# Reading a minibinder's interface with 8-oxo-dGTP diphosphatase

The target is a bacterial 8-oxo-dGTP diphosphatase.

Target sequence: MSLVEVAAALIRDERGRYLIAQRAAGAPHAGLWEFPGGKRHAGESLEECLRRELTEELGARFQVGERVDVVVWPETDPTIALSFYRCLHEDGAIEARAAQTVAWVEPARLGDYDFPPADRALIDRLRTAG

Starting minibinder sequence: MSEDKRRRERAEIALKKYERQAEALEKEPDKEKARKILRQLAEMVNELARILSPEVAERAVEVAYKLVKVIAQ

Co-folded model of the target and the binder:
Amino acid sequence: MSLVEVAAALIRDERGRYLIAQRAAGAPHAGLWEFPGGKRHAGESLEECLRRELTEELGARFQVGERVDVVVWPETDPTIALSFYRCLHEDGAIEARAAQTVAWVEPARLGDYDFPPADRALIDRLRTAG
Amino acid sequence: MSEDKRRRERAEIALKKYERQAEALEKEPDKEKARKILRQLAEMVNELARILSPEVAERAVEVAYKLVKVIAQ
């Protein structure tokens, strides 16, 4: 058993909607939704990881803010430690460079989307926080 | 705000306990105990995630690393 650290972005627009991305066809867990982000590489901080992943996945520039949520998910191999950062869109058009598509979703409607099990606790917290 | 402060303090106490348990397990490995503690740690983190300081969250992930190493042996 090993542990992987993942950094993910909580990006909100002026209406308070969250940006989520649908995993590409053919990828593991294809069709499931997730917050933009990815696995930390050796030698980088989680903030550096997130900046790299957001550029690769979305093409736009984002300010990486503070860590505002965390999930430790021991039910898989590897164990997943997800760190969620508040991120602000700075400029550039947001593109679905890696994902099948992206969507802006109101917190109350996050339950309409299929997320991996590790994300479900966060989804529940975001839906009820309004 | 003071309620969140109290909850953070209780989380700190719990985290110190998990840190001691992980260190003990590094010296005397027990995979099943390590799995149990990892689940307990995860439950605490997931319940309190919105109020944990960045420092406490980082320490919790470090404890998870130690426990996973024990499980992998």

Nothing here has been measured at the bench; every structure and every binding outcome is a computed prediction.

## The facing surfaces of helices 2 and 3

Does the V45F+Y65W mutant bind less well than the parent sequence, meaning the best design so far? Yes, less well by prediction, so the starting design stays. Binder Val45, on helix 2, rests against target Val70 and Val72, while binder Tyr65, on helix 3, lies on target Leu3 and Glu5 and hydrogen-bonds to the latter. Both replacements are larger and may crowd the interface, but the mutant cannot be placed reliably enough to tell.

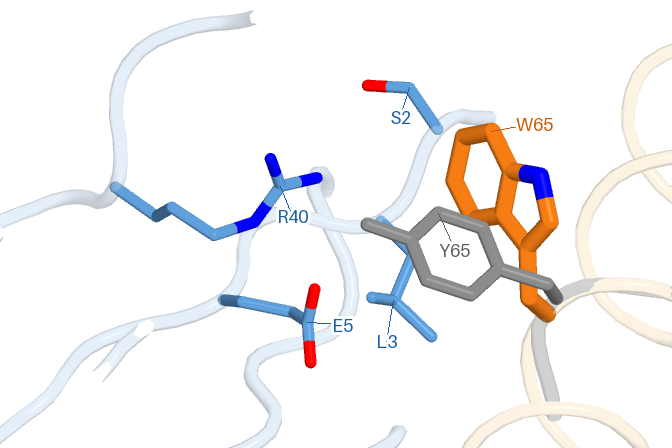
Y65W is overlaid on the parent's pose near target Ser2, Leu3, Glu5 and Arg40, with the old side chain gray, the new one orange and target residues blue. In every panel, a dashed line is a polar contact in that particular model; the text goes by what most predictions agree on, which may be fewer bonds.

Where does N46V+A49K stand relative to the parent sequence? Behind it in predicted binding. Binder Asn46 hydrogen-bonds to the backbone of target Val72 and makes a backbone hydrogen bond to target Arg125, while binder Ala49 sits against target Val70. Valine lacks asparagine's amide, and lysine brings length and charge to a hydrophobic contact. Either could explain why no dependable pose emerges.

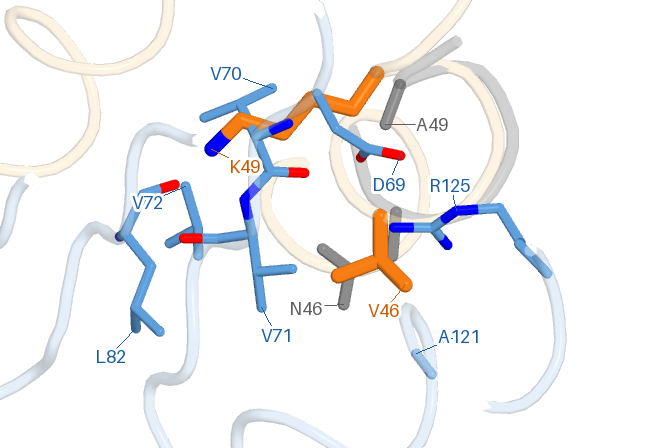
N46V+A49K is overlaid on the parent's pose beside target Val70, Val71, Val72 and Arg125.

What is the call on A42V+Y65Q: keep, cut or indifferent? Cut; modelled binding worsens. Binder Ala42 nestles against target Val72 and Pro74, where a branched side chain may be cramped, and glutamine removes the ring that covers target Leu3 and Glu5. The mutant's placement is uncertain, and neither mutation can be singled out.

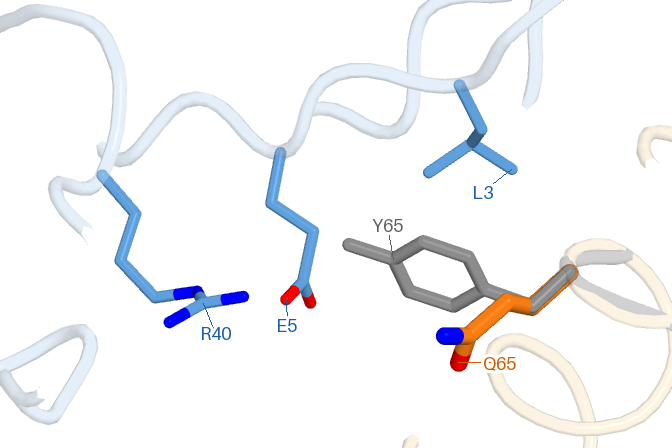
Y65Q is overlaid on the parent's pose near target Leu3, Glu5 and Arg40.

## The ends of helix 3 and the neighboring loop

If the binder carried P54D+A72K, would its binding get stronger? Yes, it is predicted to get much stronger, and this mutant becomes the parent sequence. Binder Pro54 only grazes target Arg67, whereas Asp54 forms a salt bridge with it. At the helix's other end, binder Ala72 hardly reaches target Met1, whereas Lys72 lies against target Ser2 and pairs with target Asp77.

Complementary charges at both ends plausibly anchor the helix, though their shares cannot be separated. The gain comes even as binder Val68 and Ile71 leave target Met1 and binder Asn46 loses its bond to target Arg125.

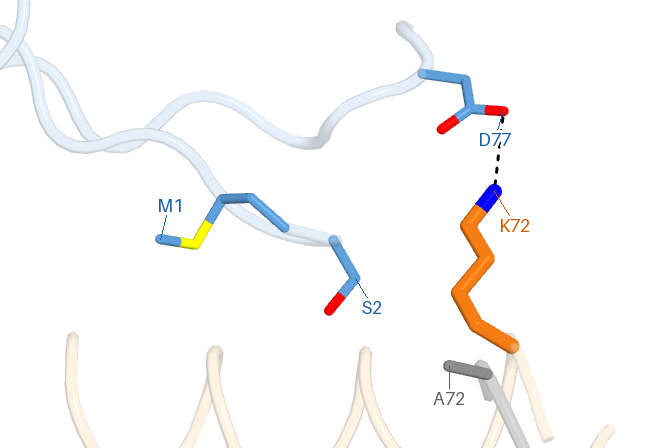
A72K is shown with target Met1, Ser2 and Asp77.

Is R50D+A57I a gain-of-affinity pair? No, computed affinity falls sharply. Binder Arg50 leans on target Arg125 despite their like charges, so aspartate might look attractive, yet Asp50 finds no steady partner. Binder Ile57 settles against target Arg67 and Val70, which alanine only brushes, while binder Val61 loses target Ala81. Arginine's reach may matter more than its charge costs, but the mutations are confounded.

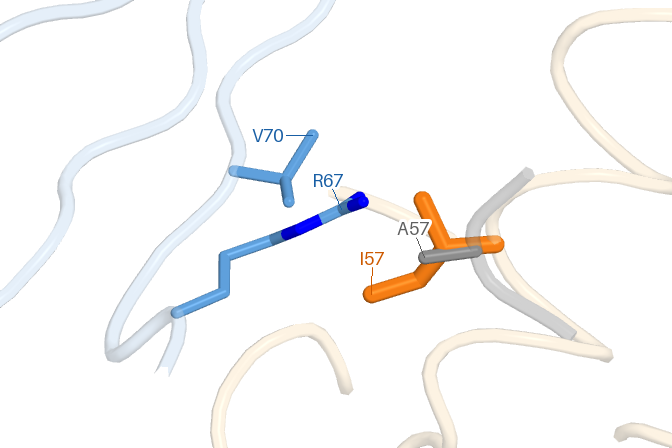
A57I is shown with target Arg67 and Val70.

## Helix 2 along the target's strand and loop

Does N46V alone bind less well than the parent sequence? Yes, the prediction is weaker binding. Binder Val46 gives up the hydrogen bond to the backbone of target Val72. It gains a backbone hydrogen bond to target Arg125, and binder Val45 picks up target Val71, but these apparently do not compensate. An amide can satisfy a strand's exposed backbone as a hydrocarbon side chain cannot.

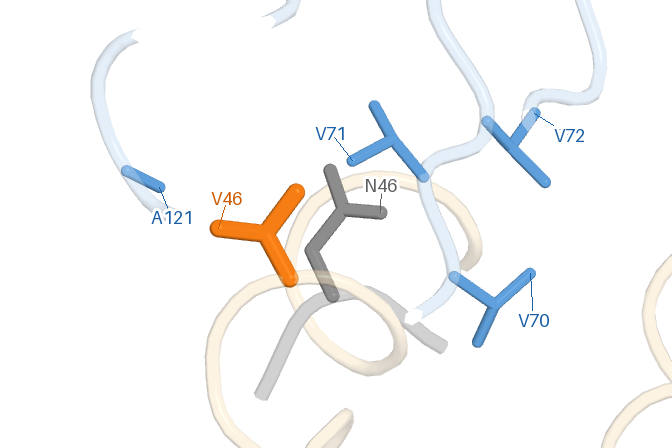
N46V is shown with target Val70, Val71, Val72 and Ala121.

Where would you place L38Y+R39W against the parent sequence? Far behind it in modelled binding. Binder Leu38 rests on target Pro74; Tyr38 keeps that contact, reaches target Val72 and hydrogen-bonds to its backbone. Neither arginine nor tryptophan at binder position 39 holds a steady contact here.

The whole binder shifts, however. Its Asn46 bonds to target Asp69 and its Val61 and Ala64 meet target Val72, but its Ala42 and Val45 lose that valine, and Ala42 also leaves target Pro74. The new contacts seem a poor trade for helix 2's original seating.

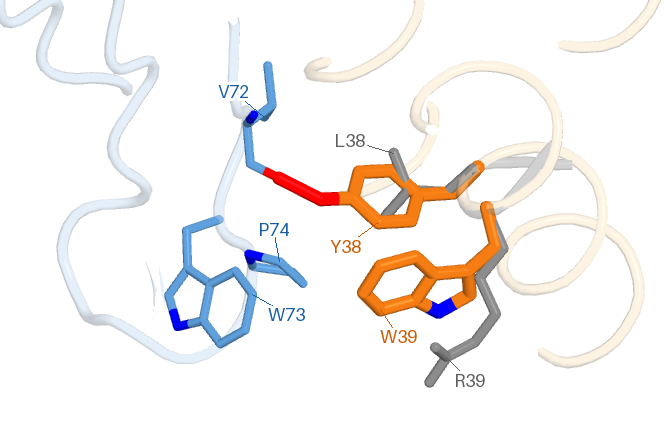
L38Y+R39W is shown near target Val72, Trp73 and Pro74, with the parent laid onto the new pose.

## The middle of the interface

Should we keep V61F, cut it or be indifferent? Cut it; predicted binding worsens greatly. Binder Val61, midway along helix 3, fits against target Glu5 and Ala81. With phenylalanine there, no convincing complex is modelled, which suggests that the site has too little room for an aromatic ring.

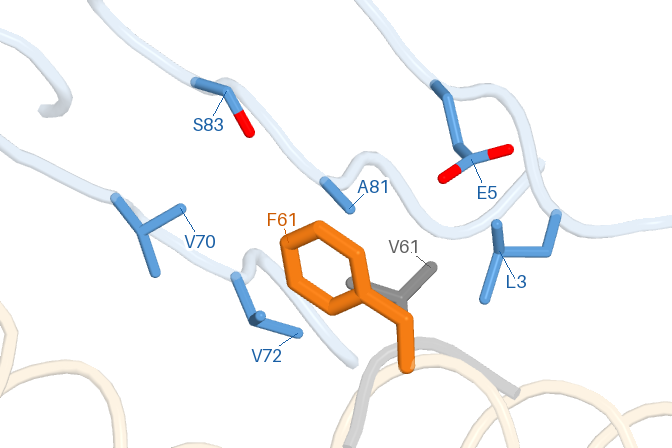
V61F is shown with target Leu3, Glu5, Val70, Val72, Ala81 and Ser83.

Would carrying N46T+A64L strengthen binding? No, it is expected to weaken it severely, and the pose becomes uncertain. Threonine is polar but may be too short to reproduce binder Asn46's bond to the backbone of target Val72. Binder Ala64 only skims target Leu3 and Val72, yet that need not mean leucine fits. Either mutation could be responsible.

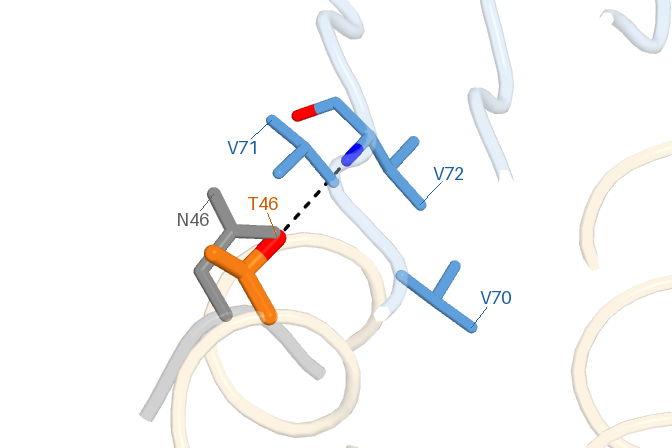
N46T is shown with target Val70, Val71 and Val72.

Is V68A a gain-of-affinity mutation? Yes, predicted affinity improves greatly, and Ala68 joins the parent sequence. Binder Val68 touches target Ser2 and Thr79; alanine keeps only Ser2. Binder Tyr65 also loses its packing and hydrogen bond with target Glu5. These losses do not explain the gain. Perhaps alanine helps because it favors a helix more than valine does, or because it relieves crowding.

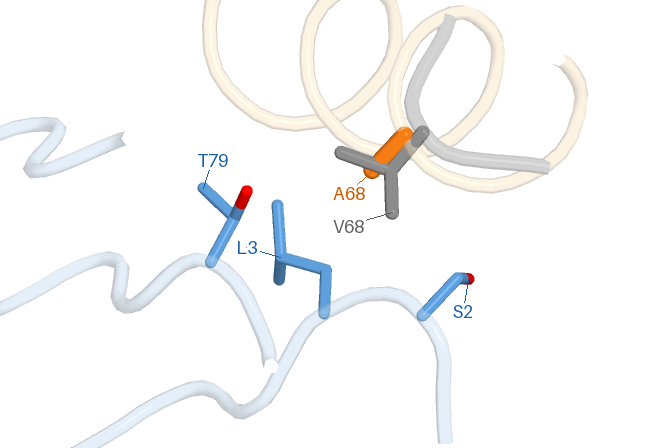
V68A is shown with target Ser2, Leu3 and Thr79.

Does A64F+Y65E bind less well than this new parent sequence? Yes, far less well by prediction, with no trustworthy pose. Phenylalanine adds considerable bulk where binder Ala64 lies near target Leu3 and Val72. Glutamate replaces binder Tyr65's ring on target Leu3 with a negative charge, potentially close to target Glu5. Crowding and repulsion are both reasonable suspects.

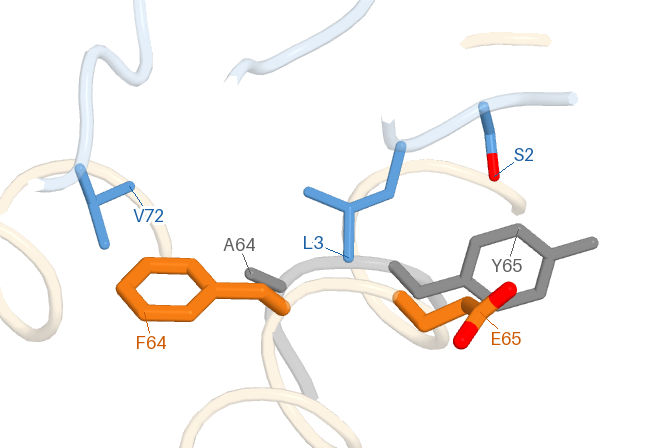
A64F+Y65E is shown with target Ser2, Leu3 and Val72.

## Binder position 46 and the target backbone

Where does N46I stand relative to the parent sequence? Far behind in computed binding. Binder Asn46 now lies against target Val71 as well as bonding to the backbone of target Val72. Isoleucine might seem suited to these valines, but its side chain cannot hydrogen-bond, a likely reason the mutant finds no settled position.

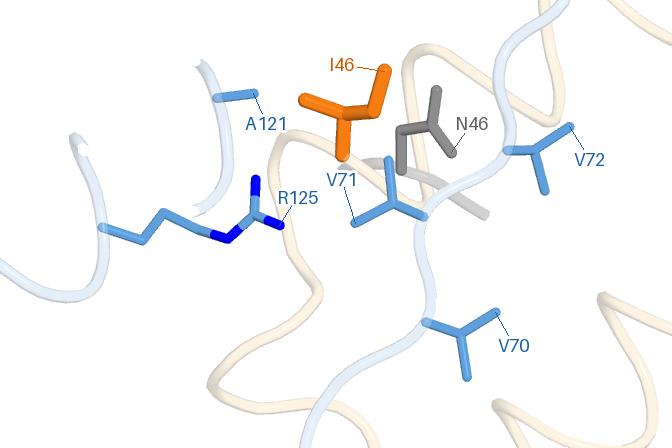
N46I is shown with target Val70, Val71, Val72, Ala121 and Arg125.

What is your call on R39Q+N46Y: keep, cut or indifferent? Cut; predicted binding is much worse, and the docking is unreliable. Binder Arg39 makes only glancing contact with target Pro74 and Glu75 in this parent. Suspicion therefore leans toward binder position 46, where tyrosine would hold its hydroxyl well beyond asparagine's amide, although R39Q cannot be cleared.

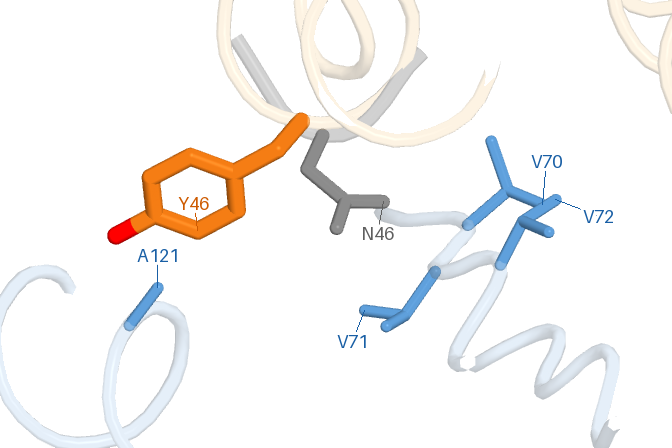
N46Y is overlaid on the parent's pose beside target Val70, Val71, Val72 and Ala121.

If the binder carried N46V now that it has Ala68, would binding get stronger? No, it is predicted to weaken greatly. Valine again removes the amide that bonds to the backbone of target Val72, and this time no clear pose survives. The preference for asparagine holds in both backgrounds.

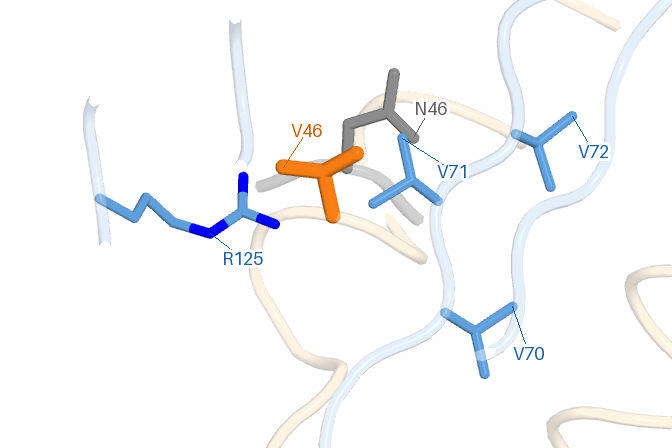
N46V is shown with target Val70, Val71, Val72 and Arg125.

## The length of helix 3 and the rim of helix 2

Does V61F+A68L bring a gain in affinity? No, modelled affinity drops steeply, leaving the complex ill-defined. Binder Val61 contacts target Glu5 and Ala81, and binder Ala68 contacts target Ser2. Enlarging both probably overfills the interface, consistent with V61F alone and with alanine outranking valine at binder position 68, though leucine's own effect is unknown.

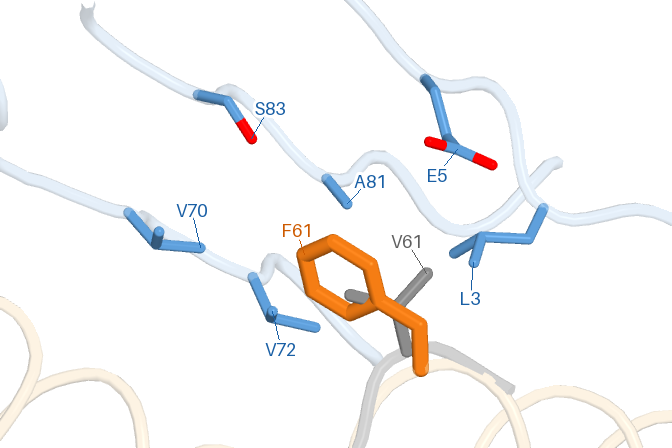
V61F is shown among target Leu3, Glu5, Val70, Val72, Ala81 and Ser83.

Does A57I+Y65Q bind less well than the parent sequence? No, it is predicted to bind better, and both mutations are carried forward. Binder Ile57 presses against target Arg67 and Val70, which alanine scarcely reaches, and binder Gln65 preserves tyrosine's contact with target Leu3. Binder Arg50 gains a salt bridge with target Asp69, while binder Ser53 loses a backbone hydrogen bond to target Arg67.

Fuller packing and the new charge pair may account for the gain, but neither mutation is tested alone. Each has already appeared in a losing pair on an earlier parent, so a poor double mutant need not condemn both its members.

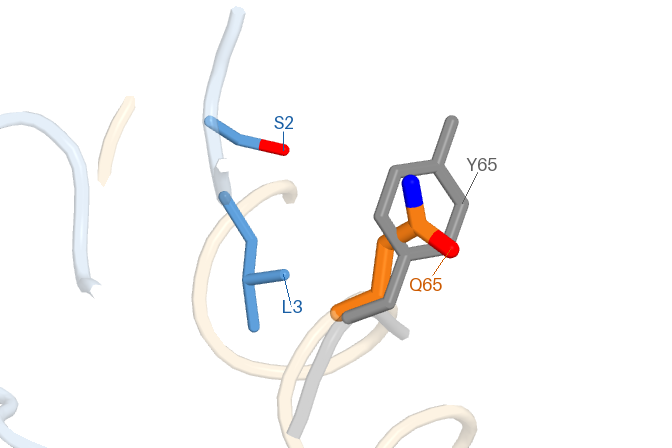
Y65Q is shown with target Ser2 and Leu3.

Where does R39E+V61I stand against the updated parent sequence? Behind it in predicted binding. Binder Arg39 forms a salt bridge with target Glu75 here; Glu39 forfeits it and merely brushes target Pro74. Binder Ile61 retains valine's contacts with target Glu5 and Ala81. The charge reversal is the more visible explanation, though the added bulk may contribute.

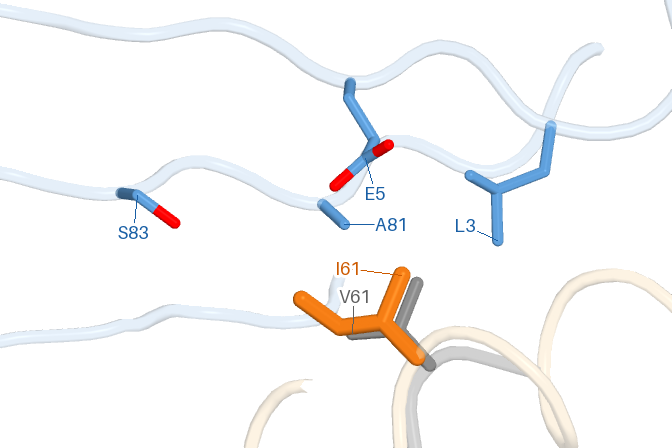
V61I is shown with target Leu3, Glu5, Ala81 and Ser83.

Keep, cut or indifferent for R39Y+I57Y? Cut; computed binding is far worse. Binder Tyr39 lies against target Pro74 and Glu75 but cannot supply the salt bridge. Binder Tyr57 touches target Arg67 and Val70 as isoleucine does, while binder Val45 loses that same valine. The rings seem to offer too little in return for the lost charge pair and packing.

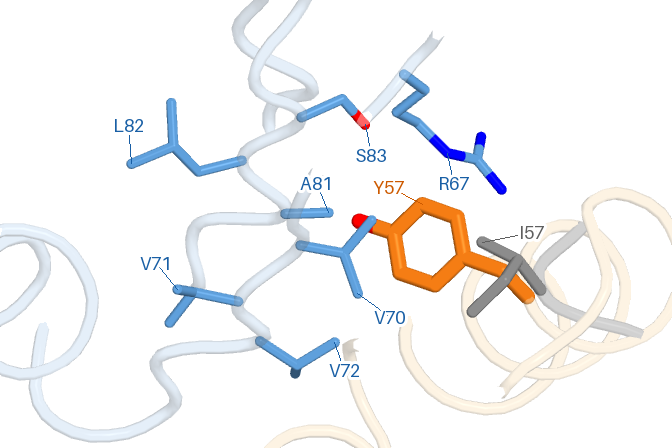
I57Y is shown with target Arg67, Val70, Val72, Ala81 and their neighbors.

If the binder carried I57R+A64D, would it bind more strongly? No, it is expected to bind far more weakly, and no reliable pose appears. Binder Arg57 would bring positive charge to where isoleucine meets target Arg67 and Val70. Binder Asp64 would put a carboxylate beside the hydrophobic target Leu3 and Val72. Repulsion, the cost of burying a charge, or both may be at work.

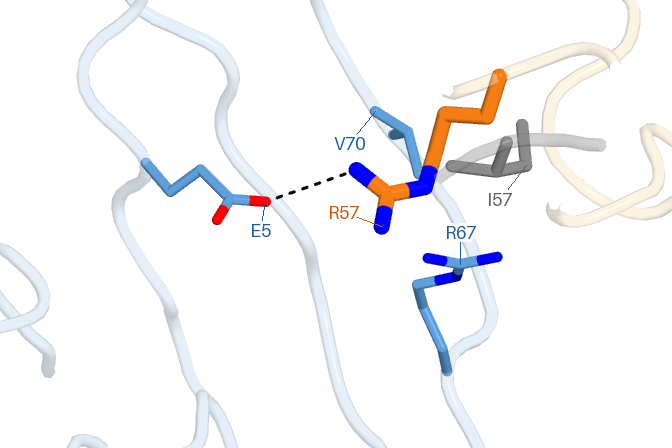
I57R is shown with target Glu5, Arg67 and Val70.

## The whole interface

The best design of the series carries P54D+A57I+Y65Q+V68A+A72K. Its predicted binding is far better than the starting design's, and its interface is modelled with confidence.

Its sequence is: MSEDKRRRERAEIALKKYERQAEALEKEPDKEKARKILRQLAEMVNELARILSDEVIERAVEVAQKLAKVIKQ

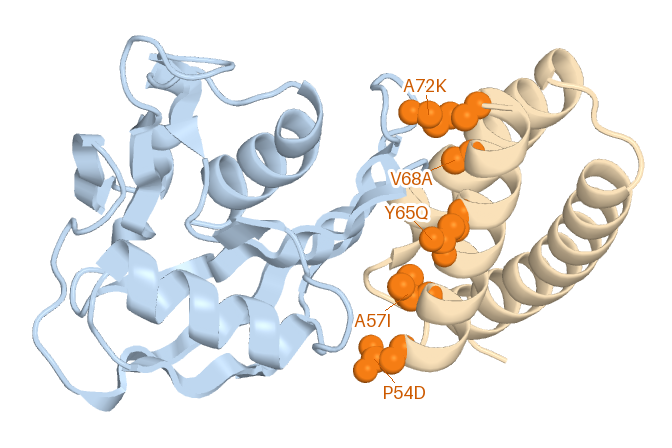
The final complex is shown with the target pale blue, the binder pale orange and the side chains that differ from the start as orange spheres.

What, then, does this target want from a binder? Along helix 2, the predictions favor compact hydrophobic side chains, with binder Leu38, Ala42, Val45 and Ala49 covering target Val70, Val72 and Pro74. Among them belongs binder Asn46, bonding to the backbone of target Val72; every mutant that replaces it ranks lower.

Along helix 3, they favor modest size, most clearly binder Val61 against target Glu5 and Ala81, and binder Ala68 against target Ser2. Binder Ile57 and Gln65 are favored as a pair, meeting target Val70 and Leu3 respectively. Alanine looks safest at binder position 64, though its replacements all come with other mutations.

Around this core, the predictions favor complementary charges: binder Arg39 with target Glu75, binder Arg50 with target Asp69, binder Asp54 with target Arg67, and binder Lys72 with target Asp77. Support for these also comes from double mutants. The things to avoid, on these predictions, are reversing the charge of those binder arginines, losing the amide at position 46, putting charges against the hydrophobic core and adding aromatic bulk where smaller side chains already fit.